# Substitutions in a minibinder against a CMP/dCMP-type deaminase domain-containing protein

The starting design was a 94-residue minibinder modelled against a CMP/dCMP-type deaminase domain-containing protein. All structures and effects described here came from computational prediction rather than measurement, and real binding may differ.

Target sequence: MTDKQDLYFLGMAQYCSTASKDPSTKTGAVIVAPNGSVVGTGYNGFPQGMSDADENWNNREEKYSRVVHCEVNALIFAARAIPEGSTLYTYPFMSCDRCIVQMLQAGIKRFVAPTATKEQNERWGAAFARTREYILECGGELVEYYNH

Starting binder sequence: GEELFSIETEIEAKNKKDIFKELLEKVEKLVEEYEKKGALTKKEVEELFSELRKILRGKNVHITIDEEGDMTILSRNKKGEYLEYTINVKLVKQ

Structure prediction before any mutation:
């Protein structure tokens, strides 16, 4: 993937995130095969058929027990084996450590995300550090793009 | 206003082996080419980072960029051998 292609698909992940109903953090994900085809997309949200009542989104405990992360949704909705050499794009930041292990298990080895903001690093920096480490341990690569 | 930037590099490597030598040589050569230009525009810094991503693609390295815009290239193997190369980007006061 070229820088132009990576930025294009990051833009797609950003657009996917706009569909999220999360009032605080909207995230999007796109999985792209080496030939440039989109394999799957997702945004963070509750499972299909689950109530989107505001109190479930605005209560931290209820939200965290229900929400499916954007990259997990992208993997699920791909509904096929992930092609060798696929790239996962996430917006507005990289996968957390719990999600990245699932992406690695699915065979994804290339990851692209925007640089996290200072606020995001204050909230999730430890998880991001583990994500970087786990990707390296599995022989993958992470590419960050600065646009802040 | 036209913002200009200088770059400063830092390298940390444990047990430098032949597997890091070739990668490091390519990275250092490219960075040196941009350092010779003197103060860099934002576009020139972006071009350097884009060229670095091209030569590092598929090399199983991390290319991380912190909130200040500094790039770190990290490669580590299972034996604990590593290369960490940081490119610090600093605004030149105009």
């Amino acid at each position: 993937m070229t820088d132009k292609q990576d930025l294009y698909f990051l833009g797609m992940a950003q657009y996917c995130s706009t569909a999220s109903k999360d009032p605080s953090t909207k995230t999007g994900a796109v999985i792209v095969a080496p030939n440039g085809s989109v394999v799957g997309t997702g945004y963070n949200g509750f499972p299909q058929g689950m109530s989107d009542a505001d109190e479930n989104w605005n209560n931290r405990e209820e939200k965290y027990s229900r929400v499916v992360h954007c990259e997990v949704n992208a993997l699920i909705f791909a509904a096929r084996a992930i092609p060798e050499g696929s790239t996962l794009y996430t917006y507005p930041f990289m996968s957390c450590d719990r999600c990245i292990v699932q992406m690695l298990q699915a065979g994804i080895k290339r990851f692209v995300a925007p640089t996290a903001t200072k606020e995001q690093n204050e909230r999730w920096g430890a998880a991001f550090a583990r994500t970087r480490e786990y990707i390296l341990e599995c022989g993958g690569e992470l590419v960050e793009y600065y646009n802040h | 206003g036209e913002e200009l930037f200088s770059i400063e590099t830092e390298i940390e490597a444990k047990n430098k082996k032949d597997i890091f030598k070739e990668l490091l040589e390519k990275v250092e050569k490219l960075v040196e080419e941009y350092e010779k230009k003197g103060a860099l525009t934002k576009k020139e810094v972006e071009e350097l980072f884009s060229e670095l991503r091209k030569i590092l693609r598929g090399k199983n390295v991390h290319i991380t960029i912190d909130e200040e815009g500094d790039m770190t290239i990290l490669s580590r193997n299972k034996k604990g051998e590593y290369l960490e190369y940081t490119i610090n980007v600093k605004l030149v006061k105009q």

The binder's second strand lay along the target strand running from Glu141 to Tyr145, with binder Ile63 forming backbone hydrogen bonds to target Leu142 and Glu144. On one side, binder Ser50, Arg53 and Arg57, from the second helix and the following loop, gathered around target Asp3. On the other, binder His62, Leu74 and Arg76 met the target helix carrying Arg132, Glu133 and Leu136.

Each variant was built on and compared with the template, meaning the best design up to that point.

## p.Thr64Ser

The binder bearing p.Thr64Ser outperformed the template in the prediction. Position 64, in the binder's second strand, rested against target Glu144 both before and after losing its methyl group.

The differences appeared nearby. Binder His62 exchanged its hydrogen bond to the backbone of target Arg132 for bonds to the Arg132 and Glu144 side chains, and left target Ile135. Binder Asn60 gained a bond to the target backbone at Gly140, while binder Arg53 lost one at Glu144. The smaller serine may have let its neighbours settle differently. This variant became the template.

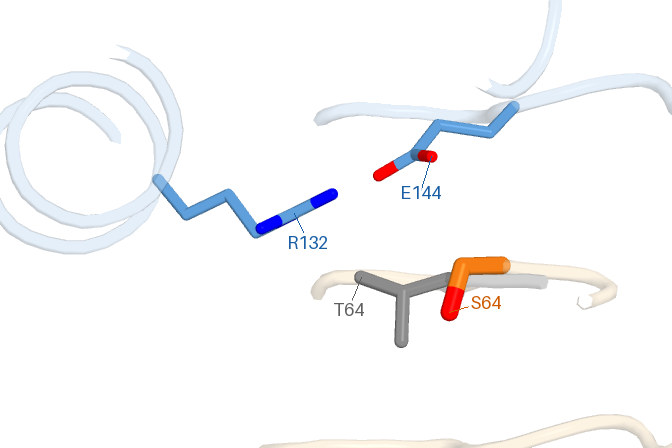
Close-up of p.Thr64Ser with target Arg132 and Glu144, showing the old side chain in gray, the new one in orange and target residues in blue. Here and below, any dashes link polar atoms that lie close in one sampled model; the discussion ignores those that don't recur across predictions.

## p.Arg57Asn

With p.Arg57Asn introduced, the predicted affinity for the target fell sharply, and the model could no longer place the binder reliably. From its loop, binder Arg57 had lain against target Met1, hydrogen-bonded to its backbone and formed a salt bridge with target Asp3.

Asparagine is shorter and uncharged, so it probably could not maintain this hold on the target's N-terminus. Removing a positive charge from the vicinity of target Arg110 evidently did not compensate. Arg57 was retained.

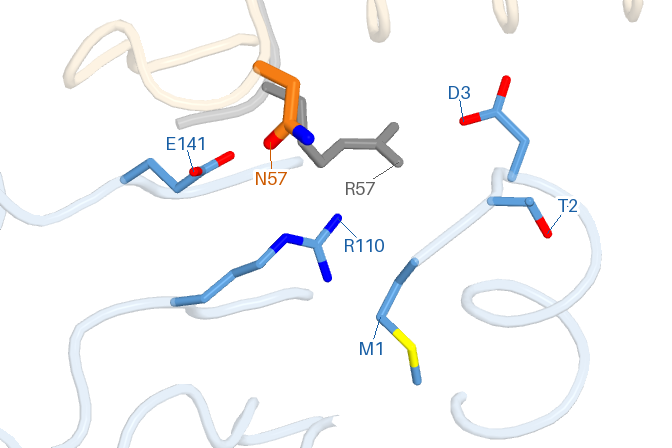
Close-up of p.Arg57Asn with target Met1, Thr2, Asp3, Arg110 and Glu141.

## p.His62Ile

Once p.His62Ile was made, the modelled interaction with the target was greatly strengthened. Isoleucine, in the binder's second strand, gave up the histidine's hydrogen bonds to target Arg132 and Glu144 but stayed nestled against target Arg132, Leu136 and Leu142.

Two leucines and the aliphatic stem of an arginine make a largely nonpolar surface, which plausibly suited a hydrophobic side chain better than a polar imidazole. Binder Asn60 and Arg76 also came into contact with target Leu136, and binder Ser64 now hydrogen-bonded to target Glu144. The substitution was carried forward.

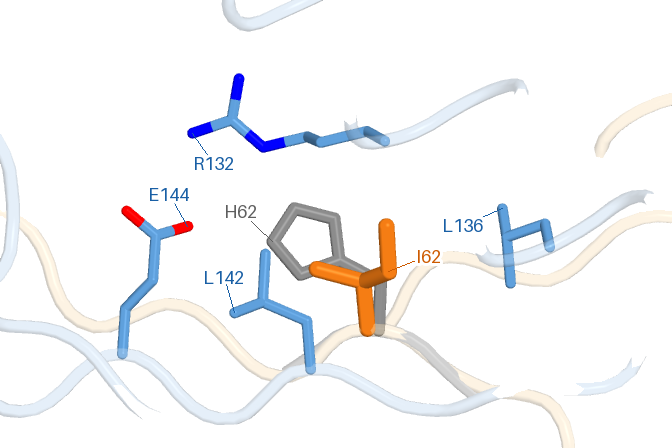
Close-up of p.His62Ile with target Arg132, Leu136, Leu142 and Glu144.

## p.Ile63Lys

Per the model, p.Ile63Lys probably impaired recognition of the target severely. The lysine kept the strand's backbone bonds to target Leu142 and Glu144 and added contact with target Val143. Binder Ile65 even extended the strand pairing.

However, binder Ser50 and Arg53 both lost their hold on target Asp3. Arg53 had also been leaning on Val143, so a long, positive side chain arriving there may have crowded or repelled it. The template kept Ile63.

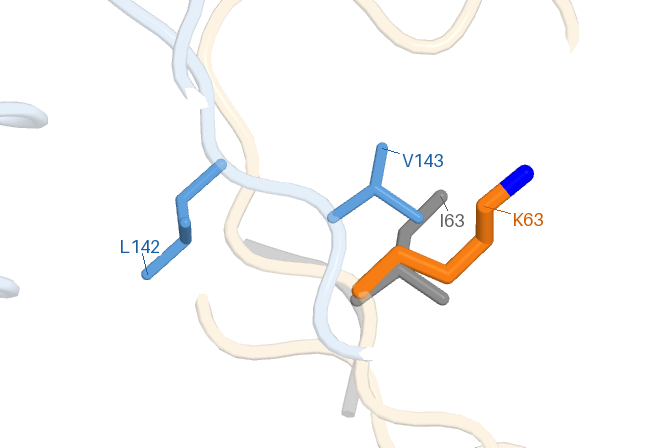
Close-up of p.Ile63Lys with target Leu142 and Val143.

## p.Ser50Val + p.Arg53His + p.Asn60Trp + p.Val61Leu

Relative to the template, p.Ser50Val + p.Arg53His + p.Asn60Trp + p.Val61Leu was predicted to be highly detrimental to binding, and no dependable complex emerged. Binder Ser50 had hydrogen-bonded to target Asp3 and Arg53 had formed a salt bridge with it. Valine has no hydroxyl, and histidine is short and mostly neutral.

In the binder's loop, Asn60 had bonded to the target backbone at Leu136 and Gly140, a site that may not accommodate tryptophan. Binder Val61 had paired with target Leu142 through its backbone. The loss could not be assigned to any one substitution, and none was kept.

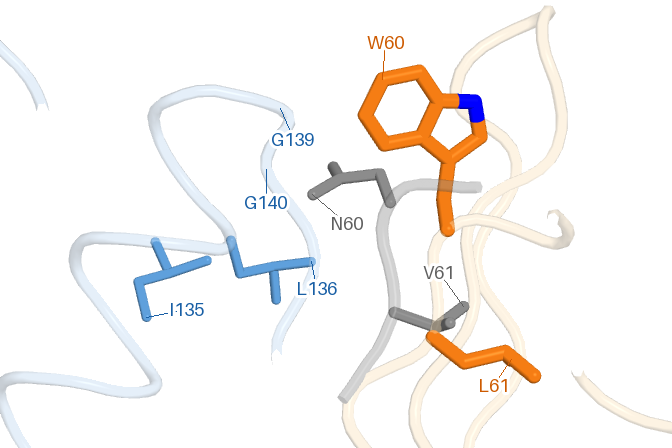
Close-up of p.Asn60Trp and p.Val61Leu with target Ile135, Leu136, Gly139 and Gly140.

## p.Arg57His + p.Ile62Phe + p.Ile65Asp + p.Glu67Ile

The binder with p.Arg57His + p.Ile62Phe + p.Ile65Asp + p.Glu67Ile was a much weaker predicted hit than the template, with no trustworthy binding position. It again lacked the arginine that had reached target Met1 and Asp3, which alone might have been enough.

Binder Ile65 and Glu67, in the second strand and the loop beyond it, had both lain against target Tyr146, and aspartate would be a poor substitute for isoleucine beside that ring. Phenylalanine preserved the nonpolar character of position 62, but its own effect could not be separated. The template stayed unchanged.

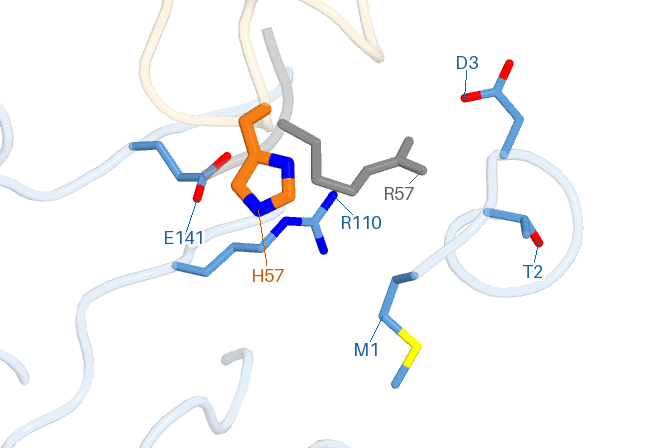
Close-up of p.Arg57His, with the variant laid onto the earlier design's pose, beside target Met1, Thr2, Asp3, Arg110 and Glu141.

## p.Arg53Lys + p.Leu56Ile + p.Leu74Glu + p.Tyr82Phe

The binder bearing p.Arg53Lys + p.Leu56Ile + p.Leu74Glu + p.Tyr82Phe was predicted to underperform the template by a wide margin, and its placement was uncertain. Lysine kept the charge at position 53 but lacked the flat guanidinium of the arginine, which had bridged to target Asp3 and lain along target Val143 and Tyr145.

Binder Leu74 and Tyr82, in the third and fourth strands, had covered target Leu136, where a glutamate would put charge against a hydrophobic side chain. Binder Leu56 had only grazed target Glu141. Positions 53 and 74 were plausible causes, though neither was isolated. The set was dropped.

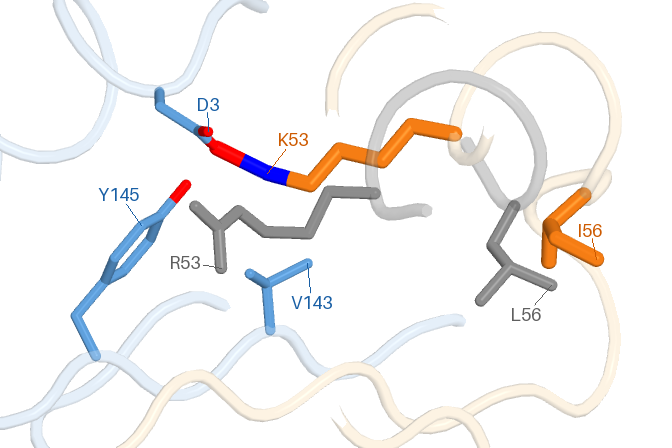
Close-up of p.Arg53Lys and p.Leu56Ile with target Asp3, Val143 and Tyr145.

## p.Gly58Arg + p.Lys59Tyr + p.Asp66Arg + p.Leu74Tyr

With p.Gly58Arg + p.Lys59Tyr + p.Asp66Arg + p.Leu74Tyr introduced, the computed affinity fell steeply and the binder had no well-defined place on the target. The backbone of binder Gly58 had hydrogen-bonded to target Glu141. Glycine permits loop conformations that other residues resist, so arginine may have distorted this turn.

Tyrosine at position 74 may also have been too bulky beside target Leu136. Binder Lys59 and Asp66 had made only marginal contact. The individual effects remained unresolved, and the template was retained.

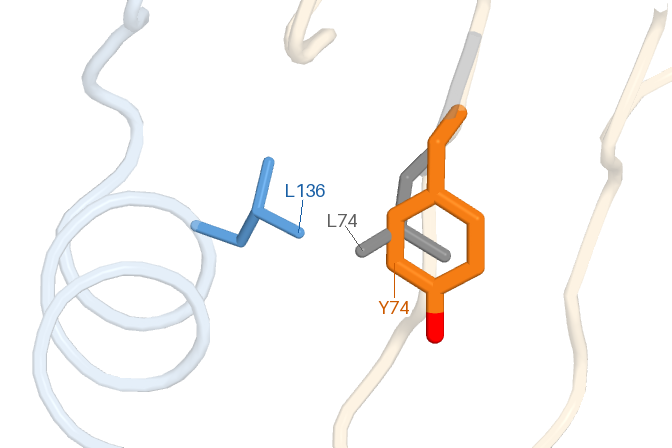
Close-up of p.Leu74Tyr with target Leu136.

## p.Arg53Gln + p.Asn60Met + p.Ile63Met + p.Glu67Arg

Once p.Arg53Gln + p.Asn60Met + p.Ile63Met + p.Glu67Arg was made, the modelled interaction was badly undermined, leaving no credible arrangement of the two chains. Glutamine could not reproduce the salt bridge from binder Arg53 to target Asp3, and methionine lacked the amide with which binder Asn60 could bond to the target backbone.

The variant also put a long, unbranched side chain at strand position 63 and reversed the charge at position 67, beside target Tyr146. Any of these could have contributed, and none was adopted.

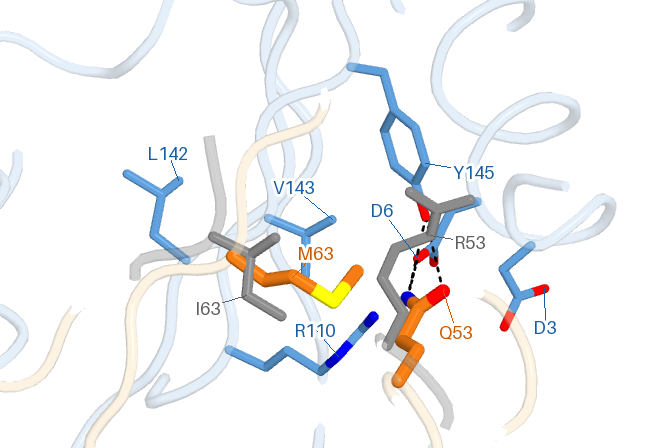
Close-up of p.Arg53Gln and p.Ile63Met with target Asp3, Asp6, Arg110, Leu142, Val143 and Tyr145.

## p.Ile62Trp

Per the model, p.Ile62Trp probably left recognition of the target intact. Tryptophan covered target Arg132, Leu136 and Leu142 as isoleucine had, and also touched and hydrogen-bonded to target Glu144. Meanwhile, binder Tyr82 lost its contact with target Leu136.

The site therefore appeared to accept a large, mostly hydrophobic ring without rewarding the extra bulk. This also made size alone an unlikely objection to the earlier phenylalanine. Ile62 stayed in the template.

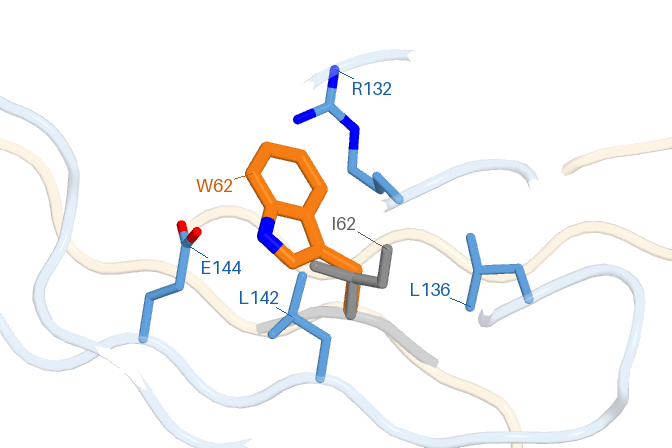
Close-up of p.Ile62Trp with target Arg132, Leu136, Leu142 and Glu144.

## p.Ile19Phe + p.Ile63Thr + p.Asn88His + p.Leu91Lys

Relative to the template, p.Ile19Phe + p.Ile63Thr + p.Asn88His + p.Leu91Lys was predicted to be beneficial for binding. Binder position 19, in a loop, and positions 88 and 91, in the fourth strand, made no lasting contact with the target before or after. Thr63, short and β-branched like isoleucine, preserved the backbone pairing with target Leu142 and Glu144.

Elsewhere, binder Ile65 gained a backbone bond to target Glu144, binder Glu67 met target Lys118, and binder Arg76 formed a salt bridge with target Glu133. The contacts did not reveal which substitution was responsible. All four were carried forward.

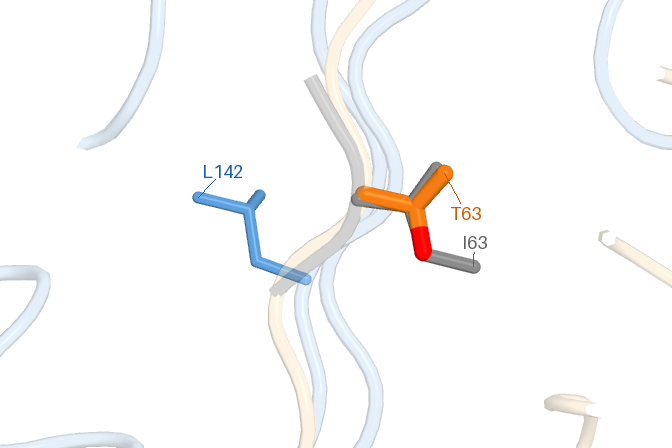
Close-up of p.Ile63Thr with target Leu142.

## p.Glu67Asp

The binder with p.Glu67Asp was a predicted hit comparable to the template. The shorter aspartate remained against target Tyr146 but lost both the contact and the salt bridge that glutamate had made with target Lys118. That ion pair, formed from a binder loop, apparently contributed little. Glu67 was kept.

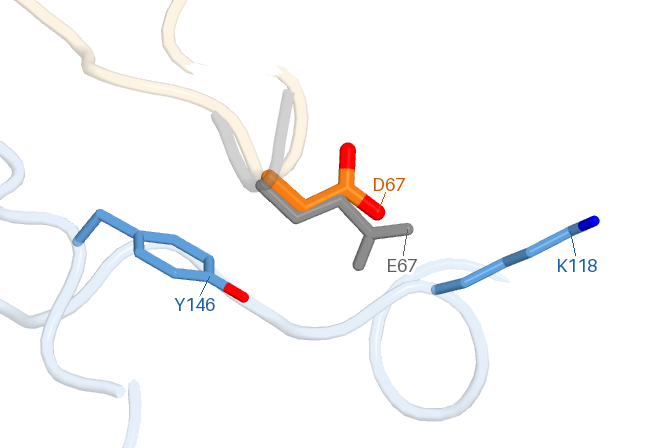
Close-up of p.Glu67Asp with target Lys118 and Tyr146.

## p.Tyr82Phe

The binder bearing p.Tyr82Phe performed like the template in the prediction. Tyrosine, in the binder's fourth strand, had only brushed target Glu133 and Leu136, whereas phenylalanine sat against both. Binder Arg76 also made new contact with target Glu133 and Glu137.

The hydroxyl seemed dispensable, suggesting that this substitution had not driven the loss in the earlier combination. The closer fit brought no clear gain, so Tyr82 remained.

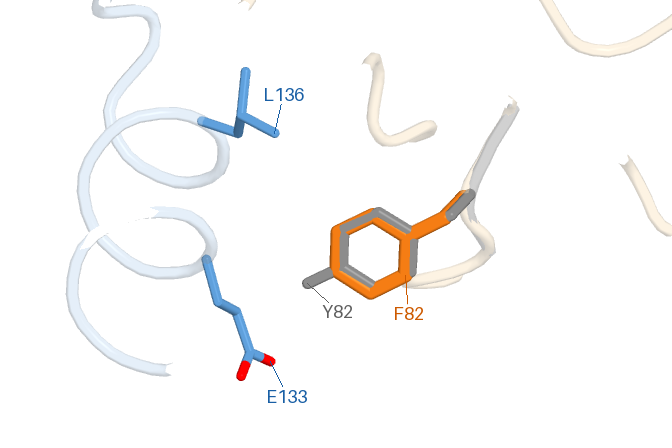
Close-up of p.Tyr82Phe with target Glu133 and Leu136.

## p.Lys59Arg

With p.Lys59Arg introduced, the expected affinity held steady. Both residues, in the binder loop before the second strand, only skimmed target Gly140 and Glu141. Arginine kept the positive charge but formed no salt bridge with the glutamate. The template was unchanged.

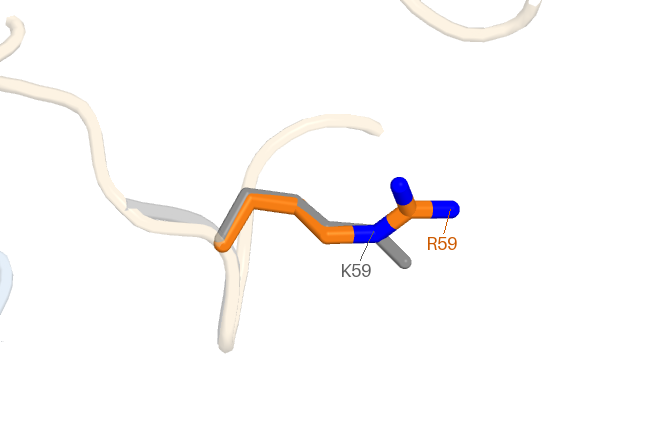
Close-up of p.Lys59Arg, with no target residue near enough to be drawn.

## p.Lys59Ala

Once p.Lys59Ala was made, the modelled interaction was preserved as in the template. Alanine had the same glancing contact with target Gly140 and Glu141, so neither length nor charge appeared to matter much here. Lys59 was retained.

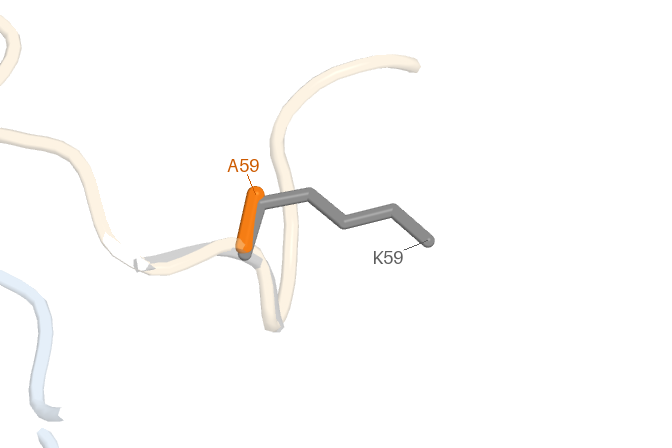
Close-up of p.Lys59Ala, with no target residue near enough to be drawn.

## Resulting design and what the predictions favor

The best design carried p.Ile19Phe + p.His62Ile + p.Ile63Thr + p.Thr64Ser + p.Asn88His + p.Leu91Lys. It was predicted to bind far better than the starting design, with a confidently modelled interface.

Final binder sequence: GEELFSIETEIEAKNKKDFFKELLEKVEKLVEEYEKKGALTKKEVEELFSELRKILRGKNVITSIDEEGDMTILSRNKKGEYLEYTIHVKKVKQ

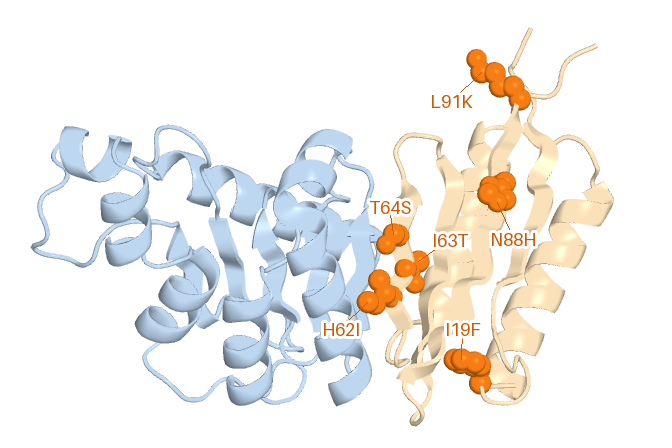
The whole final complex, with the target in pale blue, the binder in pale orange and side chains that differ from the start as orange spheres.

The predictions favored a binder strand, positions 61 to 65, paired with the target backbone at Leu142 and Glu144. Position 62 did best with a hydrophobic side chain over target Arg132, Leu136 and Leu142, where isoleucine sufficed and tryptophan added nothing. Position 63 accepted isoleucine or threonine, and position 64 preferred serine to threonine.

At the target's N-terminus, the predictions favored keeping binder Arg57 by Met1, and Ser50 and Arg53 on Asp3. Binder Gly58, Asn60 and Leu74 also seemed worth keeping, although they, like Ser50 and Arg53, were changed only in combinations. Positions 59, 67 and 82 tolerated the single substitutions tried. The clearest things to avoid were asparagine at 57, lysine at 63 and a return to histidine at 62. More broadly, added contacts did not appear to make up for a weakened hold on target Asp3.